Editing a minibinder against the iron transporter FeoA

The target was FeoA from Endozoicomonas, a small protein involved in bacterial ferrous iron uptake.

Target sequence: MTVTLGDLQTGEKAQVSAFKKAGSAYRRKLLAMGLTPGTCFTVCRVAPLGDPIQLQVRGFQLSLRRHEAAAVEVTRL

Starting binder, 82 residues: PSREEIEEIIQSFRDFINFHKNWLRRRYRELRRRGLSEEEVVRELAEFVLDHFKNEYRRVIREEGGELLEELKKILRELFSQ

The predicted pose of the binder on its target:
């Protein structure tokens, strides 16, 4: 069972492991945003409807839509 | 690695740098205020970007990391001159 970034709650820390095949259309965008394999991050905020999801990554912050987050496989830390 | 592979990776670096350009400019100014020279800041931020992509582009970075680092410095110098 694969955990995705979309499964995480506020305060959780995780590491990007891969991108789902179904989400490959977003690979270039996710890489450009800085969600690269091996990168660690913290979920800072999940908006009330589950979208957007705010992350802290190596000094910068990202805001992800639910469908983007679902494409990112992670390992909880 | 092929010429095409290297150019695709350089384009990924440009996309990342453009996406975070305001943060990178702010980081540049911050480091300059701490006393680092322009070239020290450019090198530090180029190494940051290279490290950030180390797992995605591991083979090419192992083989061509010096060239990739120099291209990153070039992109960052251009960003910070604007």
């Amino acid at each position: 069972m694969t955990v995705t970034l979309g499964d995480l709650q506020t305060g959780e820390k995780a590491q990007v492991s891969a991108f789902k095949k179904a989400g490959s259309a977003y690979r270039r965008k996710l890489l450009a945003m800085g969600l690269t394999p091996g990168t660690c991050f913290t979920v800072c905020r999940v908006a009330p409807l589950g979208d957007p999801i705010q992350l802290q990554v190596r000094g910068f912050q990202l805001s992800l839509r639910r469908h983007e987050a679902a494409a990112v496989e992670v390992t909880r830390l | 690695p092929s010429r095409e592979e290297i150019e695709e990776i350089i384009q990924s670096f440009r996309d990342f740098i453009n996406f975070h350009k305001n943060w990178l400019r702010r980081r540049y100014r911050e480091l300059r205020r701490r006393g680092l020279s322009e070239e020290e800041v450019v090198r530090e931020l180029a190494e940051f970007v290279l490290d950030h992509f180390k797992n995605e582009y591991r083979r090419v970075i192992r083989e061509e990391g010096g060239e990739l680092l120099e291209e990153l410095k070039k992109i960052l110098r251009e960003l910070f001159s604007q």

The site on FeoA took in a helix carrying Arg27, Arg28, Leu31, Ala32 and Met33, the stretch from Gly34 to Thr39, and a hairpin from Val57 to Gln61. The binder faced it with two helices, the first supplying Phe16, Phe19, His20 and Trp23, and the second Phe48, Asp51, His52, Phe53, Asn55 and Glu56.

Each step edited the best design so far, which I'll call the baseline. All structures and outcomes here were computed and would need confirming by experiment.

Step 1 combined Ser12→Ile, Phe16→Tyr and Phe19→Asn on the binder's first helix. If I had to sum up the prediction in a word, it'd be better. Ser12 had made no lasting contact, whereas the larger, nonpolar Ile lay against target Arg28 and Leu31. Tyr16 kept target Gly34 and Phe60 and added Ala32. Position 19 traded packing on target Ala32 and Met33 for a hydrogen bond to the Ala32 backbone, and binder Asp15 gained a salt bridge to target Arg28. No single edit could be credited, and all three went into the new baseline.

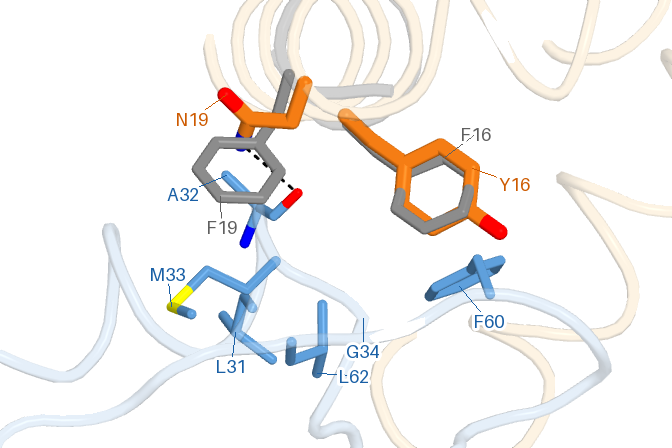
Phe16→Tyr and Phe19→Asn, with old side chains in gray, new ones in orange, and target Leu31, Ala32, Met33, Gly34, Phe60 and Leu62 in blue. Throughout, dashed lines are the polar contacts of just the one model drawn; the description keeps to bonds found in a majority of the models.

Step 2 was Asp51→His on the second helix. Relative to the baseline, it greatly weakened the predicted association. Asp51 had formed a salt bridge with target Arg58, and the mostly uncharged His found no steady partner. Binder Tyr16 and Trp23 also came away from target Phe60, so the charge pair may have helped hold the binder against the hairpin.

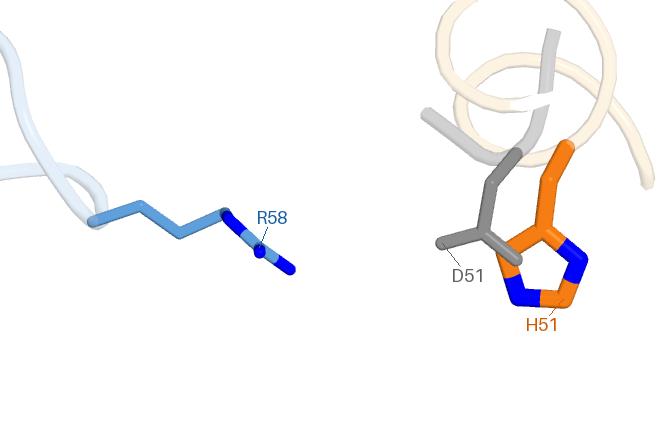
Asp51→His beside target Arg58.

Step 3, His20→Leu on the first helix, was expected to lower affinity sharply. Leu still touched target Phe60, but a hydrocarbon side chain could not reproduce the hydrogen bond from His to the target's Met33 backbone. Binder Trp23 lost its hold on target Gly59 too. Leaving backbone groups without partners was the likely cost.

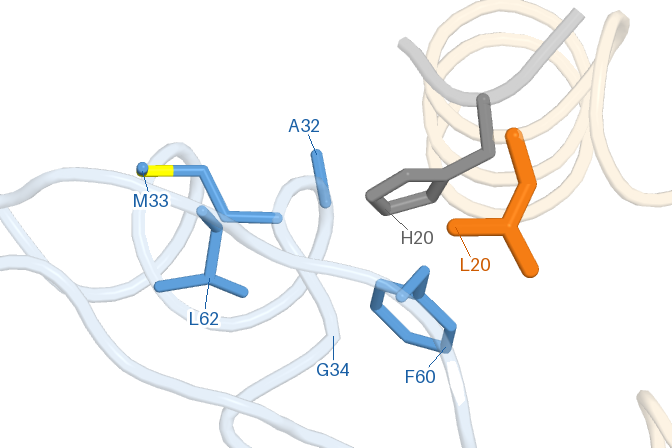
His20→Leu among target Ala32, Met33, Gly34, Phe60 and Leu62.

Step 4 was Phe53→Tyr on the second helix: a probable impairment. The ring stayed against target Leu31 and Thr36, and the added hydroxyl bonded to the Leu31 backbone. Nearby contacts shifted, with binder His52 switching a hydrogen bond from target Thr39 to Arg58. Perhaps the new bond did not repay the cost of stripping water from the hydroxyl.

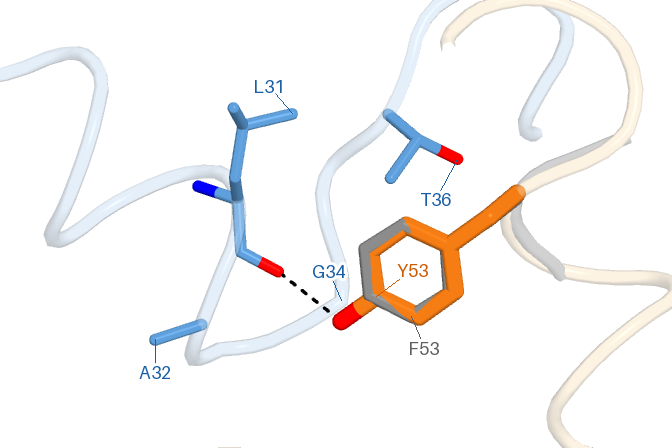
Phe53→Tyr near target Leu31, Ala32, Gly34 and Thr36.

Step 5 was His20→Ile, and the computed call was much worse. Like Leu, Ile kept contact with target Phe60 and gave up the bond to the Met33 backbone. Binder Phe48 also left target Phe60. Two nonpolar replacements faring alike suggested that covering that ring was not enough at this position.

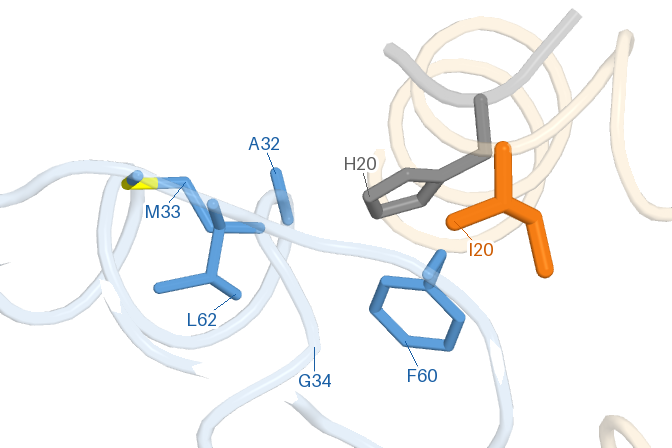
His20→Ile among target Ala32, Met33, Gly34, Phe60 and Leu62.

Step 6 was Glu8→Ala, early in the first helix. Summed up briefly, the prediction was far worse. Glu8 had no stable contact with FeoA, yet the variant could not be placed reliably on it. Long-range attraction to this arginine-rich site might have mattered, but the contacts did not explain the result.

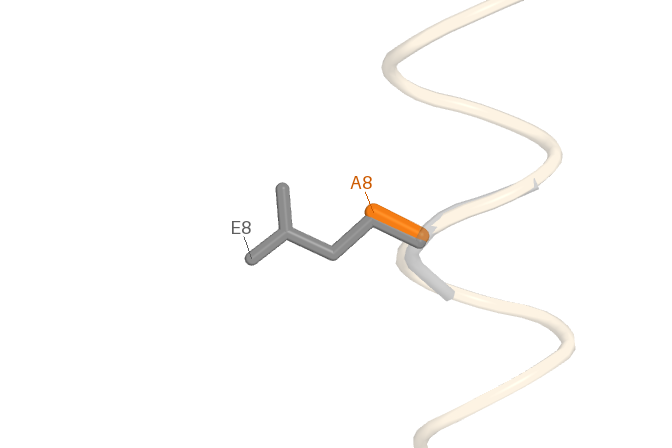
Glu8→Ala overlaid on the earlier design's pose, with no target residue near enough to draw.

Step 7 made Trp23→Gln and Arg27→Lys on the binder's first helix and Arg59→Glu on its second. Against the baseline, the modelled association weakened greatly. Trp23 had covered target Gly59 and Phe60 while bonding to the Gly59 backbone, and the smaller Gln kept only Phe60. Binder positions 27 and 59 had no regular contact before or after. I'd suspect the lost indole, though reversing a charge could also have contributed.

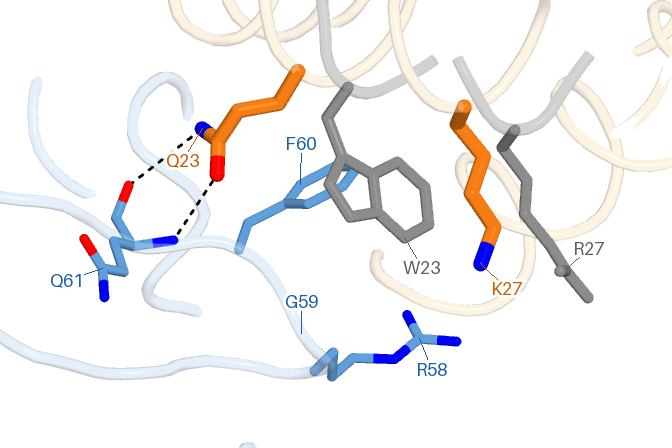
Binder Trp23→Gln and Arg27→Lys with target Arg58, Gly59, Phe60 and Gln61.

Step 8, Phe48→Tyr on the second helix, was expected to lower affinity. Phe48 had rested on target Arg58 and Phe60. Tyr added a hydrogen bond to the Arg58 backbone, but both it and binder Tyr16 lost target Phe60. The polar contact was apparently worth less than the aromatic packing it displaced.

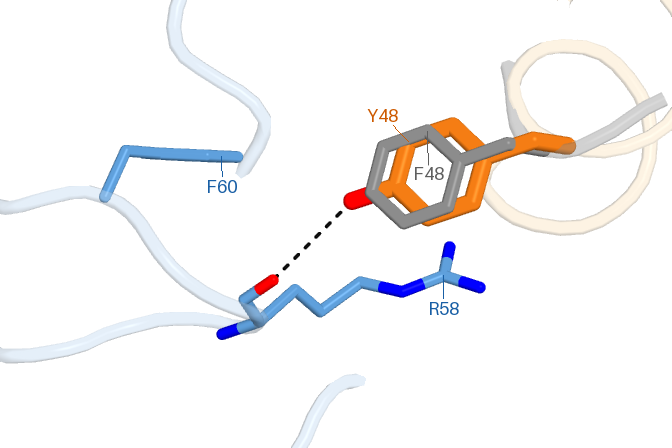
Phe48→Tyr next to target Arg58 and Phe60.

Step 9 brought His20→Met, Trp23→Gln and His52→Ile together: a probable wash. Met20 lacked the backbone bond of His but nestled against target Met33, Phe60 and Leu62. Gln23 bonded to the target backbone at Gln61 instead of Gly59, and binder Leu24 and Arg27 reached target Phe60. On the second helix, Ile52 lost the side-chain bonds to target Gly34 and Thr39 but kept the main-chain bond to Thr36. New packing plausibly offset the losses, and the baseline stayed.

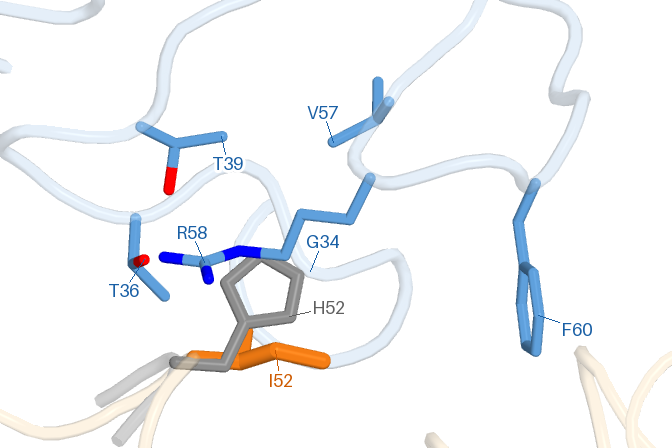
His52→Ile amid target Gly34, Thr36, Thr39, Val57, Arg58 and Phe60.

Step 10 was Ile12→Met, Asn55→Thr and Glu56→Met, and the computed call was no real difference. Met12 kept target Arg28 and Leu31 and added Ala32. On the second helix, Thr55 touched target Pro37 without bonding to its backbone, and Met56 exchanged the salt bridge to target Arg27 for packing on Thr36. Nonpolar gains seemed to balance polar losses, and the edits were not kept.

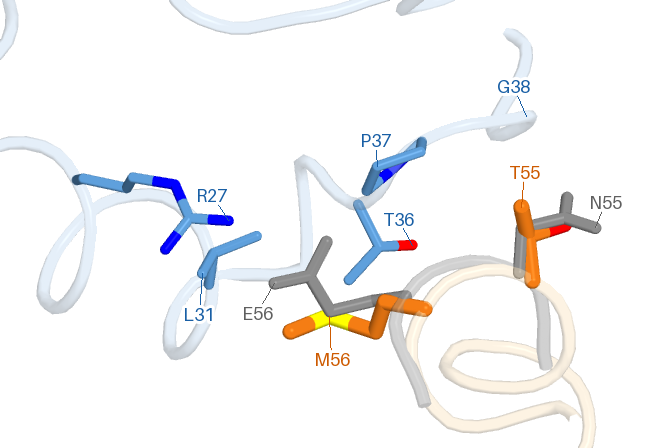
Glu56→Met and Asn55→Thr with target Arg27, Leu31, Thr36, Pro37 and Gly38.

Step 11 was Asp51→Thr. I'd sum up that prediction as much worse. The neutral Thr lost the salt bridge to target Arg58 and made nothing in its place. With His having fared similarly, the missing negative charge was the simplest explanation.

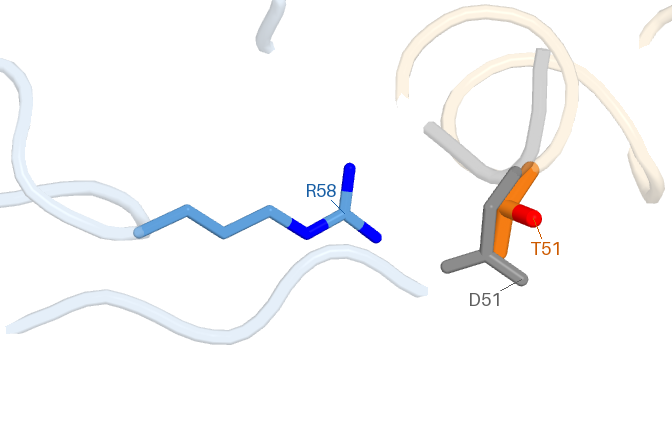
Asp51→Thr beside target Arg58.

Step 12 was Tyr16→Phe, restoring the starting residue on the first helix. Relative to the baseline, it strengthened the predicted association. Phe kept target Ala32, Gly34 and Phe60 and added Met33, while binder His52 moved a hydrogen bond from target Thr39 to Arg58. The Tyr hydroxyl had made no bond to FeoA, so a plain ring probably suited this nonpolar patch better. This became the baseline.

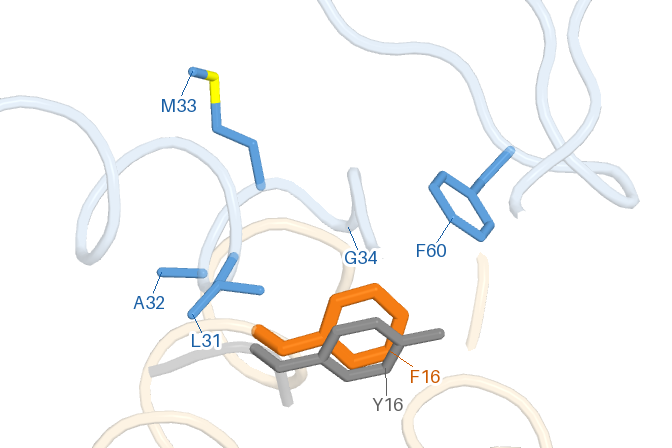
Tyr16→Phe against target Leu31, Ala32, Met33, Gly34 and Phe60.

Step 13, with Ile12→Trp, Phe16→Leu and Trp23→Asn, was expected to reduce affinity severely. No dependable binding arrangement emerged, so there were no new contacts to read. The edits put a bulky ring where Ile had met target Arg28 and Leu31, and removed two aromatic partners of target Phe60. Any of these could have spoiled the fit of the first helix.

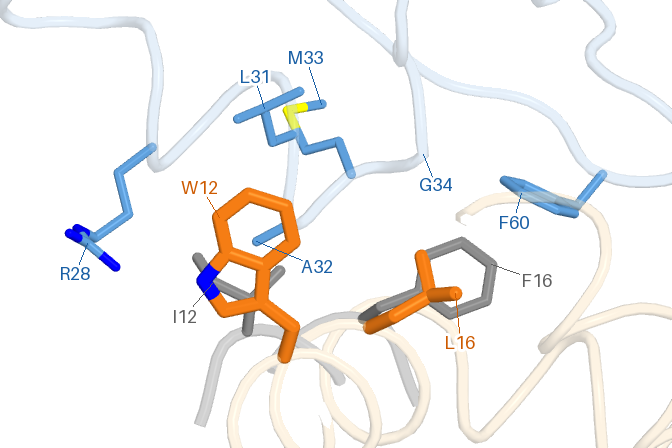
Phe16→Leu and Ile12→Trp with target Arg28, Leu31, Ala32, Met33, Gly34 and Phe60.

Step 14 was His20→Gln, His52→Ile and Tyr57→Phe: a probable impairment. Gln20 stayed on target Phe60 but bonded to the backbone of Gln61 instead of Met33. Ile52 gave up hydrogen bonds to target Gly34 and Arg58, while Phe57, also on the second helix, settled against target Leu31, which Tyr had only grazed. The lost His52 bonds were a plausible cause, though this step did not isolate them.

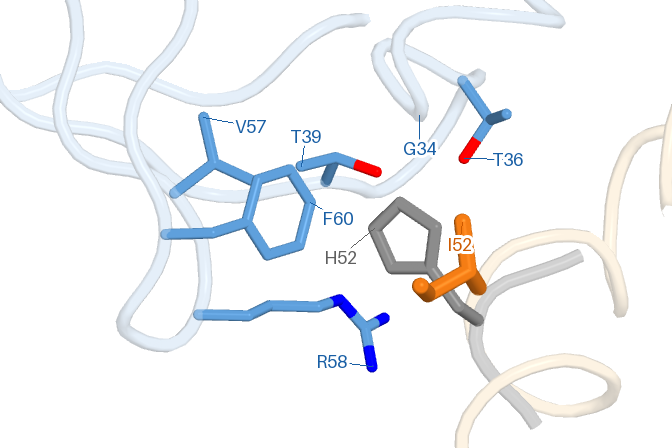
His52→Ile surrounded by target Gly34, Thr36, Thr39, Val57, Arg58 and Phe60.

Step 15 was Gln11→Glu, Asp15→Trp and Asn55→Leu, and the modelled call was about the same. On the first helix, position 11 only brushed target Arg28 either way, and Trp15 made fuller contact with target Ala32 than Asp had. Leu55 stayed on target Pro37 without the backbone bond, and binder Phe16 lost target Met33. These changes may have cancelled out, and the baseline stood.

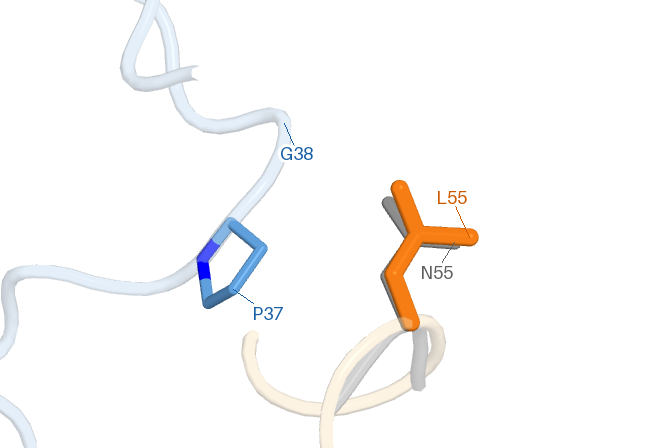
Asn55→Leu by target Pro37 and Gly38.

Step 16 put Phe48→Val, Asn55→Phe and Glu56→Leu on the second helix. In short, the prediction was far worse. The variant had no trustworthy placement on FeoA. It lacked the ring that had covered target Arg58 and Phe60, along with the polar groups that had engaged target Pro37 and Arg27. Similar polar losses had been tolerated in step 10, so I'd suspect the small Val48 or bulky Phe55.

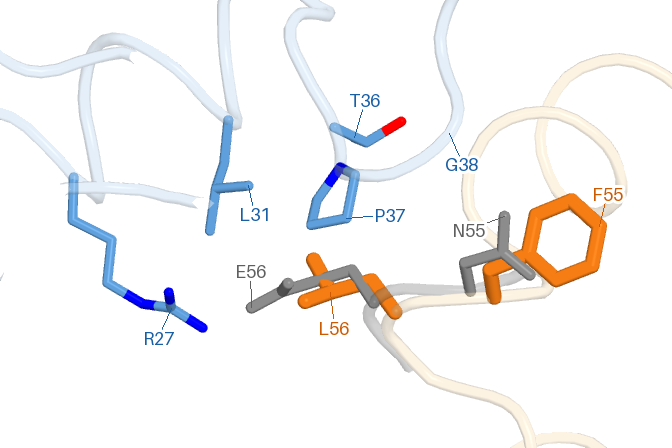
Glu56→Leu and Asn55→Phe with target Arg27, Leu31, Thr36, Pro37 and Gly38.

Step 17 was His20→Gln alone. Compared with the baseline, it left the predicted association essentially unaltered. Gln kept target Phe60 and bonded to the backbones of both Met33 and Gln61, so its amide apparently stood in for His where Leu and Ile could not. That pointed the loss in step 14 toward the other two edits or the combination. His20 was retained.

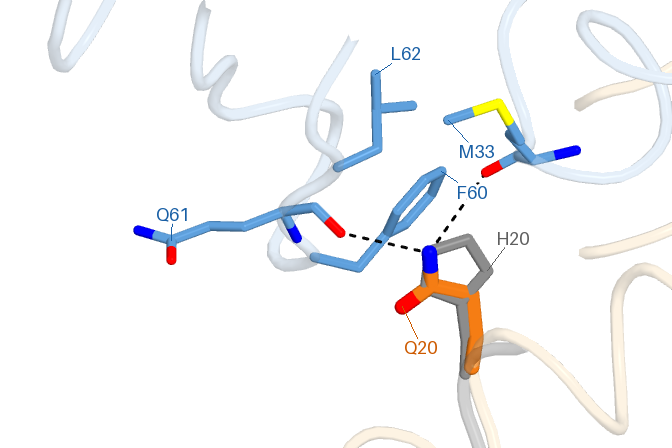
His20→Gln near target Met33, Phe60, Gln61 and Leu62.

Step 18, with Glu8→Gln, Ile12→Tyr and Glu56→Phe, was expected to lower affinity greatly. The complex was too uncertain to give new contacts. Glu8 had skimmed target Arg28, Ile12 had sat on target Arg28 and Leu31, and Glu56 had paired with target Arg27. Removing two acids and adding two rings beside that basic helix could have hurt both charge and shape matching.

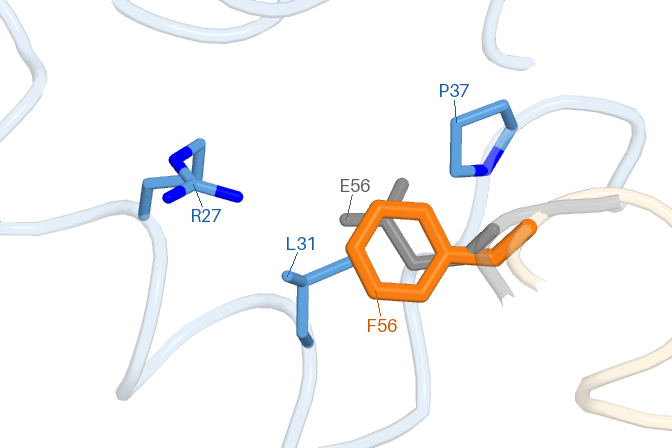
Glu56→Phe facing target Arg27, Leu31 and Pro37.

The best design overall came from step 12. It had a confidently modelled interface and was predicted to be far better than the start. Since position 16 had returned to Phe, the gain belonged to Ser12→Ile and Phe19→Asn, whose separate shares were never tested.

Final binder: PSREEIEEIIQIFRDFINNHKNWLRRRYRELRRRGLSEEEVVRELAEFVLDHFKNEYRRVIREEGGELLEELKKILRELFSQ

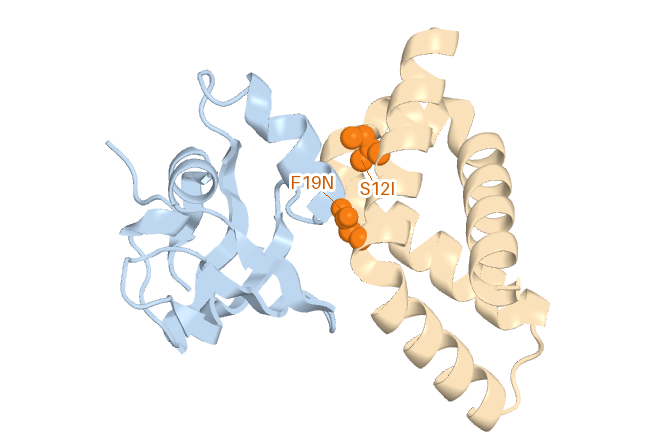
The final complex, with FeoA in pale blue, the binder in pale orange, and side chains that differ from the start as orange spheres.

On the binder's first helix, the predictions favored a medium-sized nonpolar residue such as Ile at 12, Phe at 16, and Asn at 19 facing the target's Ala32 backbone. They favored His or Gln at 20, able to touch target Phe60 while bonding to the Met33 backbone, and Trp at 23 over target Gly59 and Phe60. Met20 and Gln23 broke even only together with Ile52.

On the second helix, they favored Phe at 48 and 53, Asp51 opposite target Arg58, and His52 bonding into the target's Gly34 loop. Asn55 and Glu56 supplied polar contacts to target Pro37 and Arg27, though these were replaceable in some combinations. The predictions argued against losing the charge at 51, Leu or Ile at 20, Ala in place of Glu8, and Tyr in place of Phe at 16, 48 or 53, even where the hydroxyl found a hydrogen bond.